# Designing an antibody Fv against FliT

The target is the flagellar protein FliT from Limnobacter, possibly a single domain of it. The site is mostly helical: a nonpolar patch of L69, L70, V73 and Y74 lies among polar and charged residues such as E22, R26, S66, R76 and Q77.

Target sequence: MNQFRPEPDAHPVIALYAQIAEQAARLLRSAQQSQWDEFALQEQQFSQLVQSLNNYPEDPQTLTESEILLRTVYLRQIMNDNDQTHQLVKLRTDELERALVLQNNADRLEKGYGE

Starting Fv: VH: DVQLQESGPSLVKPSQTLSLTCSVTGDSITSPWRSWIRKFPGNRLEYMGYVNSAGIANYNPSLKSRISITRDTSKNQYYLDLNSVTTEDTATYYCANILHEYWGQGTLVTVSA VL: DIVLTQSPATLSVTPGNSVSLSCRASQSIDKLLHWYQQKSHESPRLLIKAATTLHSGIPSRFSGSGSGTDFTLSINSVETEDFGMYFCQQLENLPYTFGGGTKLEIK

The two are predicted to dock like this:
Amino acid sequence: MNQFRPEPDAHPVIALYAQIAEQAARLLRSAQQSQWDEFALQEQQFSQLVQSLNNYPEDPQTLTESEILLRTVYLRQIMNDNDQTHQLVKLRTDELERALVLQNNADRLEKGYGE
Amino acid sequence: DVQLQESGPSLVKPSQTLSLTCSVTGDSITSPWRSWIRKFPGNRLEYMGYVNSAGIANYNPSLKSRISITRDTSKNQYYLDLNSVTTEDTATYYCANILHEYWGQGTLVTVSA
Amino acid sequence: DIVLTQSPATLSVTPGNSVSLSCRASQSIDKLLHWYQQKSHESPRLLIKAATTLHSGIPSRFSGSGSGTDFTLSINSVETEDFGMYFCQQLENLPYTFGGGTKLEIK
């Protein structure tokens, strides 16, 4: 009666997509909490994980239909998290640029007679 | 085979915290990310959120001030805490994998004075 | 949040006839839509994944079509065990919302 249907271990590239998705979520959480030192370290780790995708051929003939769908779900989550993170990084960059302008103006006023 | 089973109290008083456990067996084959879903008496399904294998959760904004989804990797258990419940939180609660291919049997939680 | 609208709310059918159930999304969800059946006192049962892919163990009389915003679940020659609730769910963006359901009942 019961047909044996062993589910194979997930293809290693699917585990890699999950790790990339988890790292994208860490980046977003750190950006939301203004933990920029931790963000910088996490960005290096994110880049290394993405580079590891080069170890897998484009034609993964061994992926099941569920694995293909899971990869698509992970990619959507990565894209959504990265879009939000990029928005927060842009806000931080704009804030730093304004702070630099304000400091340069304060430095010029303090120097008063030199410049 | 992956099996999920919800456990916890079936009756909770208003203003208390609803706490449920999802116990998972046979998890080596599927993603370790786990979702919580609930079904209200009127046949309305609500996605509550998930937790990933790094312990990072994402919540339905409608619940974000009251909900916590966590995990214990050593026990292969996933937890739902819903604070400050009202009778509107009476529902059957399910855990599922991220693709929602495997669901627990569900546990009915009634919130009543 | 992405809203899924299912129609009709109730569908009465004589066994042996064919039916179609509609799910419409408030924005494009590509093909990231699941269909479920739920009978009384049971957990949801996945029927169709990614709009068109029949889940393992589901009878071939079930099929799905559509992409973008307009999706259809078709049941060819409805059998008595098919009566119950049917839900769609999108997996495009969090929260992964569900439709309001269609009740399939005997005519």
């Amino acid at each position: 009666m019961n047909q044996f249907r062993p589910e194979p271990d997930a293809h290693p590239v699917i585990a890699l997509y999950a790790q990339i998705a988890e790292q994208a979520a860490r980046l977003l959480r750190s950006a939301q909490q203004s933990q920029w030192d931790e963000f910088a370290l996490q960005e290096q780790q994110f880049s290394q994980l993405v580079q590891s995708l080069n170890n897998y051929p484009e034609d993964p003939q061994t992926l099941t239909e569920s694995e293909i769908l899971l990869r698509t779900v992970y990619l959507r989550q990565i894209m959504n998290d990265n879009d939000q993170t990029h928005q927060l990084v842009k806000l931080r960059t704009d804030e730093l640029e304004r702070a630099l302008v304000l400091q340069n103006n304060a430095d010029r006023l303090e120097k008063g007679y030199g410049e | 085979d992956v099996q999920l089973q919800e456990s916890g109290p079936s009756l909770v008083k208003p203003s208390q915290t609803l706490s449920l456990t999802c116990s998972v067996t046979g998890d080596s084959i599927t993603s370790p990310w786990r979702s919580w879903i609930r079904k209200f008496p009127g046949n309305r399904l609500e996605y509550m959120g998930y937790v990933n294998s790094a312990g990072i959760a994402n919540y339905n904004p409608s619940l974000k001030s009251r909900i916590s989804i966590t995990r214990d990797t050593s026990k292969n258990q996933y937890y739902l805490d819903l604070n400050s419940v009202t009778t509107e939180d009476t529902a059957t609660y399910y855990c599922a994998n991220i693709l929602h291919e495997y669901w627990g049997q569900g546990t009915l939680v009634t919130v009543s004075a | 949040d992405i809203v899924l609208t299912q129609s009709p709310a109730t569908l009465s059918v004589t066994p042996g006839n064919s039916v179609s159930l509609s799910c419409r999304a408030s924005q494009s969800i590509d093909k990231l839509l699941h269909w479920y059946q739920q009978k009384s006192h049971e957990s949801p049962r996945l029927l169709i994944k990614a709009a068109t892919t029949l889940h393992s163990g589901i009878p071939s009389r079930f099929s799905g079509s559509g992409s973008g915003t307009d999706f259809t679940l078709s049941i060819n020659s409805v059998e008595t065990e098919d009566f119950g609730m049917y839900f769609c769910q999108q997996l495009e963006n969090l929260p992964y919302t569900f439709g309001g359901g269609t009740k399939l009942e005997i005519k």

Binder residues carry H: or L: for the heavy or light chain, target residues have no prefix, and numbering is sequential along each chain. Every structure and outcome here is computed, not measured. Each candidate is made from and compared with the baseline, the best design so far.

## Contacts with Q77 and E22

L:Y96 in CDR-L3 hydrogen-bonds to Q77. What does L:Y96R do?

Prediction: The candidate ranks higher and becomes the baseline. Arginine only grazes V73 and Q77, and the bond from H:E101 to S66 disappears, so the contacts do not explain the gain.

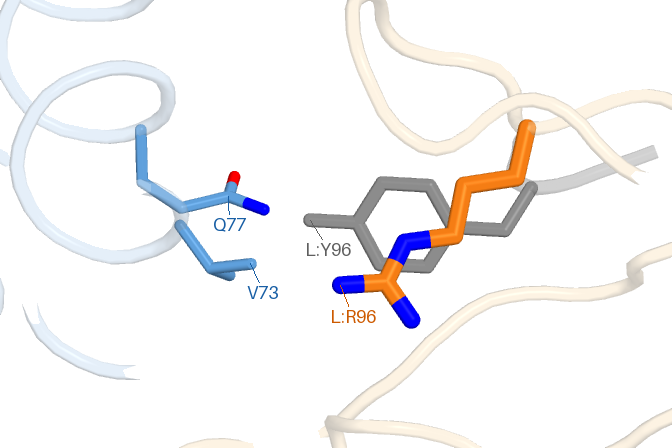
L:Y96R beside V73 and Q77, with the old side chain in gray, the new one in orange and target residues in blue. Only one of the repeated predictions is pictured each time, with dashes for its possible hydrogen bonds; the text goes by what most predictions agree on, which may be fewer bonds.

H:S53 in CDR-H2 hydrogen-bonds to E22. How does H:S53G compare?

Prediction: The replacement is predicted to strengthen binding and is kept. Glycine bonds to E22 through its backbone, and H:E101 regains S66. Having no side chain may let the loop settle more comfortably here.

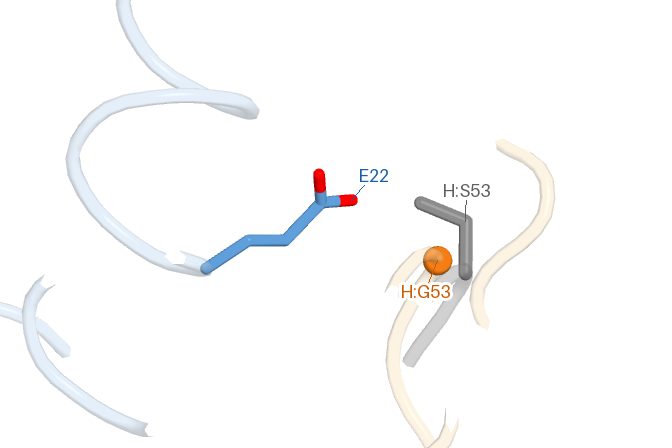
H:S53G beside E22.

## CDR-H1 and the third loops

H:S31 in CDR-H1 hydrogen-bonds to Y74, while H:L99 in CDR-H3 rests against S66, L69 and L70. What follows from H:S31V + H:L99W?

Prediction: The pair is strongly disfavored by the calculation, which finds no reliable binding arrangement. Tryptophan may be too large for leucine's place, and valine lacks serine's hydroxyl, but neither change is tested alone.

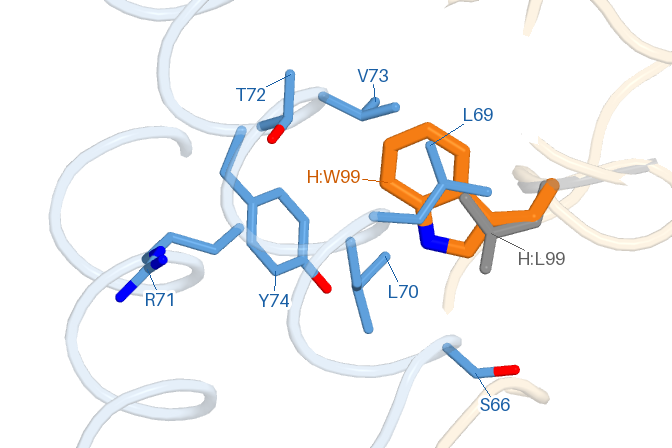
H:L99W laid onto the earlier design's pose, near S66, L69, L70 and V73.

H:D27 in CDR-H1 has no lasting contact with FliT. Does H:D27G matter?

Prediction: It is predicted to be neutral, and the baseline stands. Glycine makes no steady contact either, so the position probably contributes little.

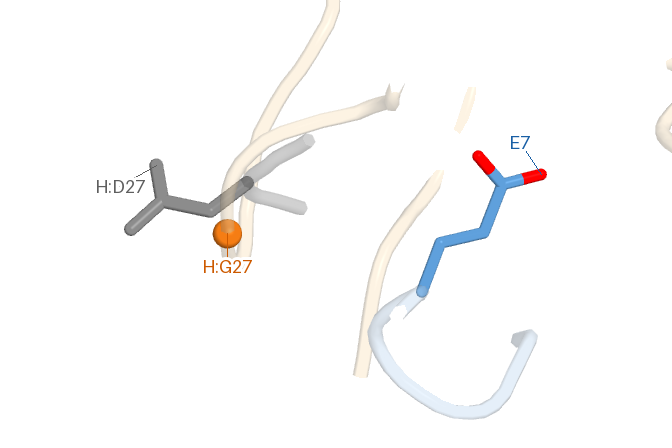
H:D27G with E7.

H:W33 in CDR-H1 lies against A21, E22 and Y74 and hydrogen-bonds to E22. L:E92 in CDR-L3 leans on R76 and forms a salt bridge with it. What about H:W33Q + L:E92W?

Prediction: The predicted effect is positive, and both replacements enter the baseline. H:Q33 hydrogen-bonds to Q77, while L:W92 lies against R76 and bonds to it through the backbone. The binder shifts, losing the bond from H:E101 to S66 but bringing H:I98 onto L70, V73 and Y74. Better coverage of this nonpolar patch may explain the gain, though neither replacement can be credited alone.

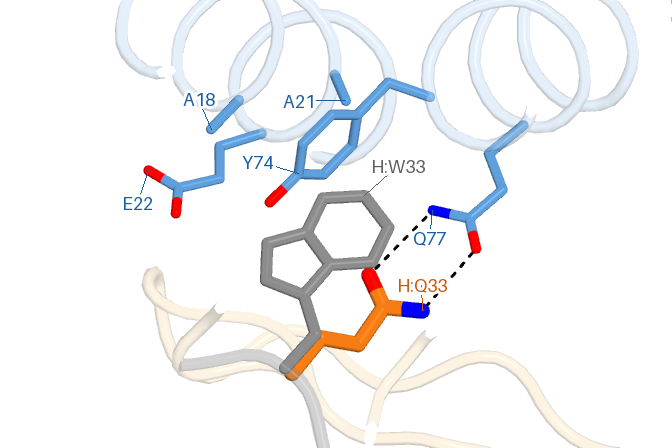
H:W33Q with A21, E22, Y74 and Q77.

H:S31 still bonds to Y74, and L:H34 in CDR-L1 just brushes L69. How does H:S31P + L:H34T fare?

Prediction: It ranks level with the baseline and is not kept. Proline meets L70, threonine has no steady contact, and L:L91 and L:R96 settle against V73 and Q77, respectively. The added packing may offset the missing hydrogen bond.

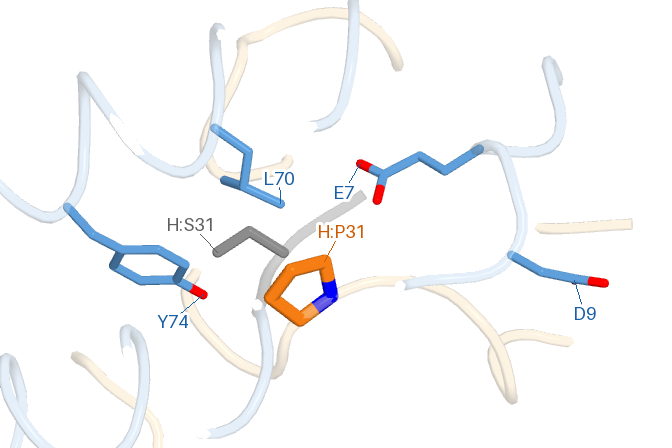
H:S31P with L70 and Y74.

H:S28 in CDR-H1 has no regular partner, and L:L91 in CDR-L3 grazes V73 and R76. What comes of H:S28M + L:L91F?

Prediction: The ranking hardly moves, so the baseline stays. Methionine skims P6 and phenylalanine sits against V73. The larger side chains appear to fit without adding much.

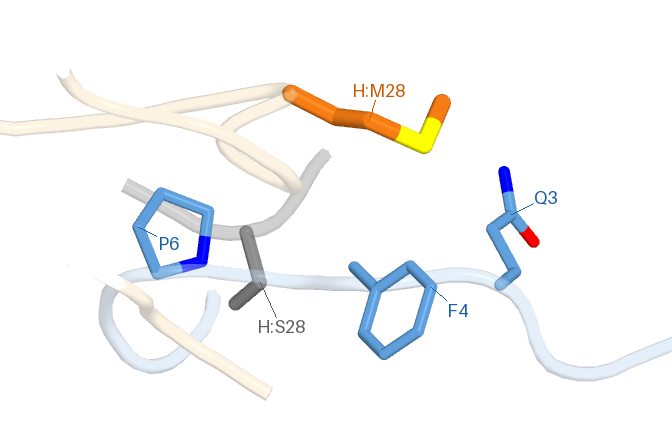
H:S28M near Q3, F4 and P6, with the old binder laid onto the new pose.

L:L94 in CDR-L3 rests on N80. What is the effect of L:L94E?

Prediction: The replacement is predicted to be neutral and is set aside. Glutamate also rests on N80. H:N58 gains a hydrogen bond to D81, perhaps balancing those lost from L:K49 to S66 and from L:R96 to Q77.

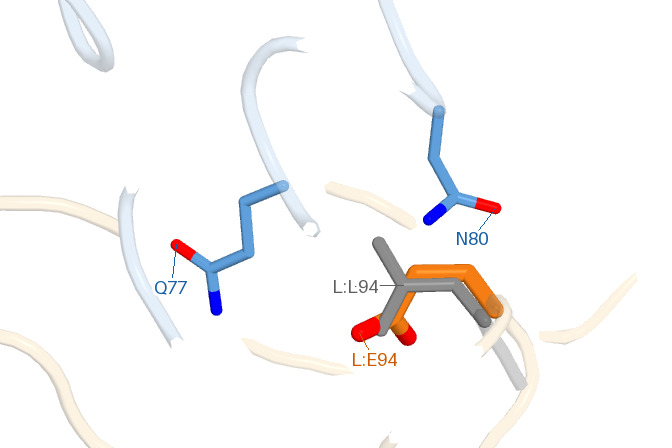
L:L94E with Q77 and N80.

## CDR-H2 and the surrounding loops

H:N52 in CDR-H2 lightly touches E22 and A25. What happens with H:N52D?

Prediction: The candidate ranks far lower. Aspartate keeps asparagine's size but puts a negative charge against E22, so repulsion is the likely cause. The binder moves, and contacts are lost between H:Y50 and Q77, H:L99 and V73, and L:L94 and N80.

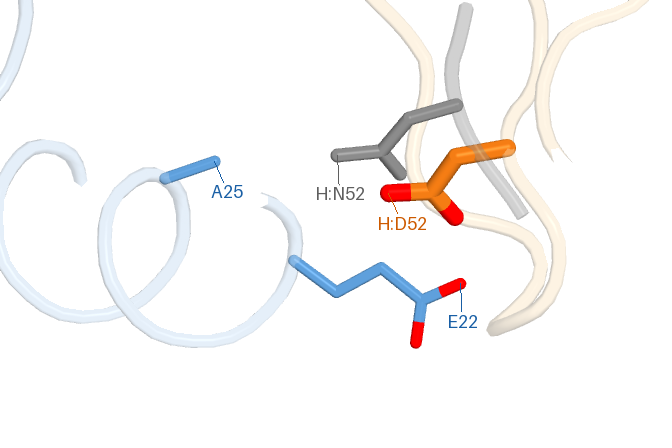
H:N52D with E22 and A25.

H:I29 in CDR-H1 has no stable contact, whereas H:I98 in CDR-H3 covers L70, V73 and Y74. Where does H:I29Y + H:I98P rank?

Prediction: It ranks about the same and is not adopted. Proline only brushes L70, but in a shifted pose tyrosine reaches E7 and L:A50 meets L69. These gains may compensate, so the pair does not show that H:I98 is dispensable.

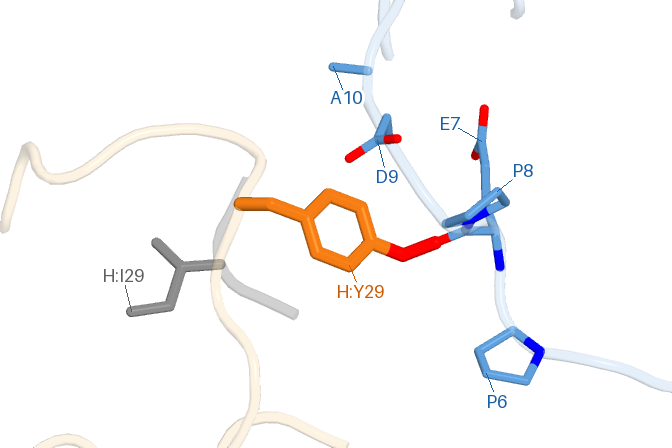
H:I29Y near P6, E7 and P8, with the old binder laid onto the new pose.

In the current baseline's CDR-H2, H:G53 only grazes E22, and H:A54 sits against it. What does H:G53S + H:A54P do?

Prediction: The pair is predicted to weaken binding. Serine grazes E22, proline contacts E22 and R26, and L:R96 loses its bond to Q77. The result fits the earlier preference for glycine over serine, although proline's rigidity may also contribute.

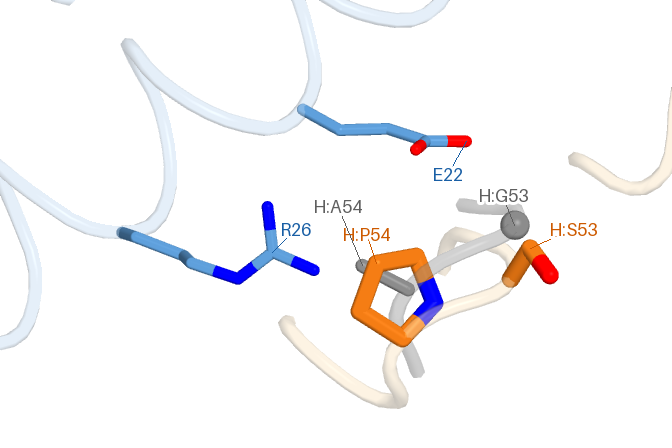
H:G53S + H:A54P with E22 and R26.

H:G53 makes only that faint contact with E22. How does H:G53Y compare?

Prediction: The calculation disfavors it. Tyrosine also does no more than skim E22, so the contacts reveal no clear cause. The loop may need the backbone freedom that glycine allows.

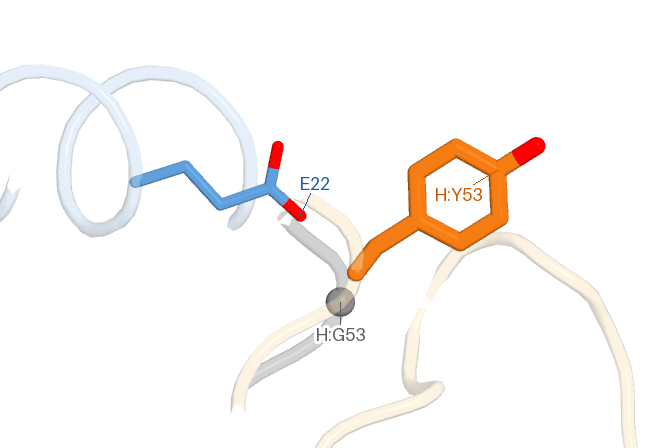
H:G53Y beside E22.

L:W92 lies against R76 and bonds to it through the backbone. What changes with L:W92D?

Prediction: The predicted effect is negligible, and tryptophan stays. Aspartate keeps the backbone bond and forms a salt bridge with R76. H:N58 gains bonds to N80 and D81, while L:N93 loses one to R76. This arginine seems to accept either an aromatic face or an opposite charge.

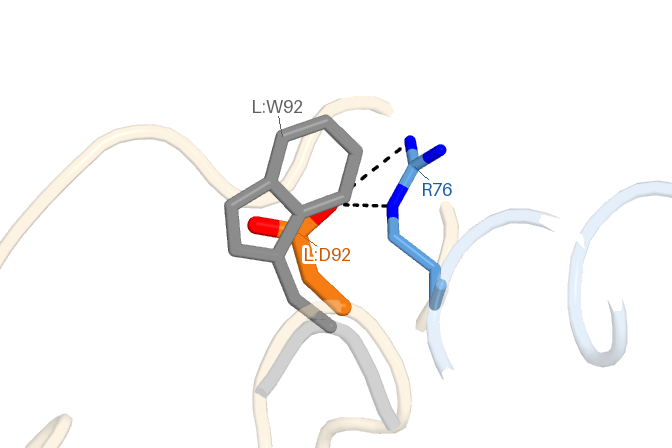
L:W92D beside R76.

Returning to H:G53, at the edge of E22, what does H:G53H bring?

Prediction: This candidate ranks lower. Histidine reaches F4, but the binder shifts, L:L94 leaves N80 and L:R96 loses its bond to Q77. With serine, tyrosine and histidine all behind glycine, the loop probably sits best without a side chain here.

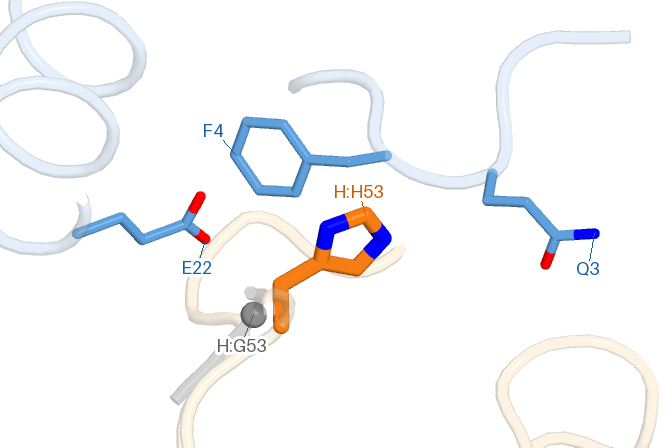
H:G53H with Q3, F4 and E22.

On the light chain, L:T53 in CDR-L2 makes slight contact with E65. Does L:T53G make a difference?

Prediction: It is predicted to be neutral, leaving the baseline unchanged. The pose shifts and glycine has no steady partner, which suggests that the contact with E65 is worth little.

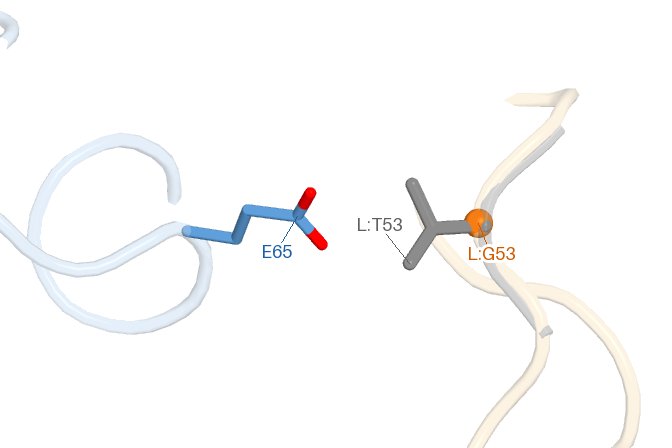
L:T53G with E65.

H:I56 in CDR-H2 lies across A25, R26 and R29. What is the outcome of H:I56T?

Prediction: The replacement is predicted to be deleterious. Threonine keeps A25 and R29 but loses R26, and as the binder moves, L:L94 leaves N80. The larger, nonpolar isoleucine probably covers alanine and the arginines' hydrocarbon stems better.

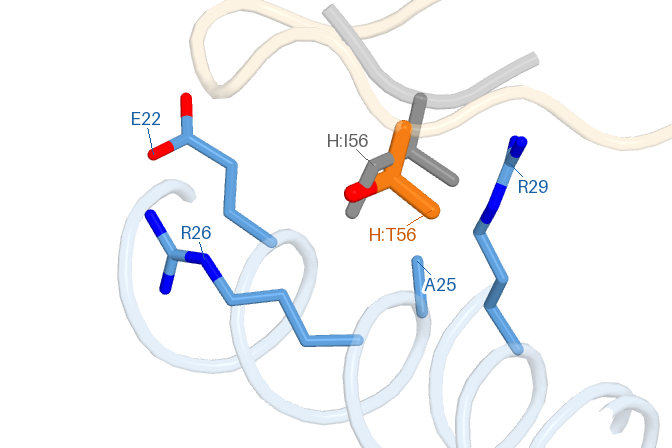
H:I56T with A25, R26 and R29.

L:L94 remains against N80 in the baseline. How does its isomer fare in L:L94I?

Prediction: The candidate ranks alongside the baseline and is not kept. Isoleucine only brushes N80. In the shifted pose, H:I29 meets P8 and H:N58 bonds to D81, while L:R96 loses its bond to Q77. As with glutamate, gains and losses appear to cancel.

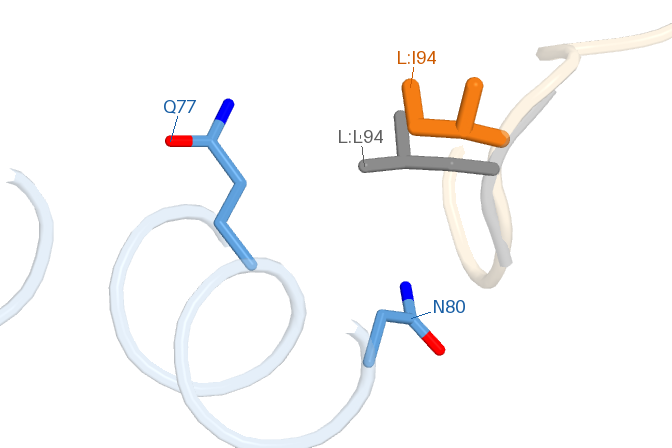
L:L94I with Q77 and N80.

## The whole interface

The best design carries L:Y96R + H:S53G + H:W33Q + L:E92W. It ranks far higher than the starting Fv, and its interface is predicted with confidence.

Final Fv: VH: DVQLQESGPSLVKPSQTLSLTCSVTGDSITSPQRSWIRKFPGNRLEYMGYVNGAGIANYNPSLKSRISITRDTSKNQYYLDLNSVTTEDTATYYCANILHEYWGQGTLVTVSA VL: DIVLTQSPATLSVTPGNSVSLSCRASQSIDKLLHWYQQKSHESPRLLIKAATTLHSGIPSRFSGSGSGTDFTLSINSVETEDFGMYFCQQLWNLPRTFGGGTKLEIK

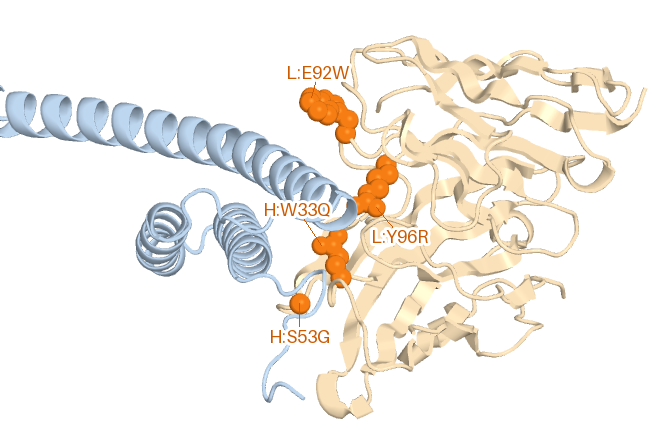
The final complex, with the target in pale blue, the binder in pale orange and side chains that differ from the start as orange spheres.

## What FliT wants from a binder

The predictions favor aliphatic side chains at H:I98 and H:L99 over the patch formed by L69, L70, V73 and Y74, with H:I56 spanning A25, R26 and R29. Around this core, Q77 takes hydrogen bonds from H:Q33 and L:R96 and contacts H:Y50, while H:S31 bonds to Y74 and L:K49 to S66. At R76, tryptophan and aspartate serve about equally at L:92, and both keep a backbone hydrogen bond. Position L:94 tolerates leucine, isoleucine or glutamate, and glycine at H:27 or L:53 changes little.

The calculations are most selective near E22, where they favor glycine at H:53 and uncharged asparagine at H:52. They argue against a negative charge at H:52, the side chains tried at H:53, a smaller polar residue at H:56, and valine at H:31 combined with tryptophan at H:99.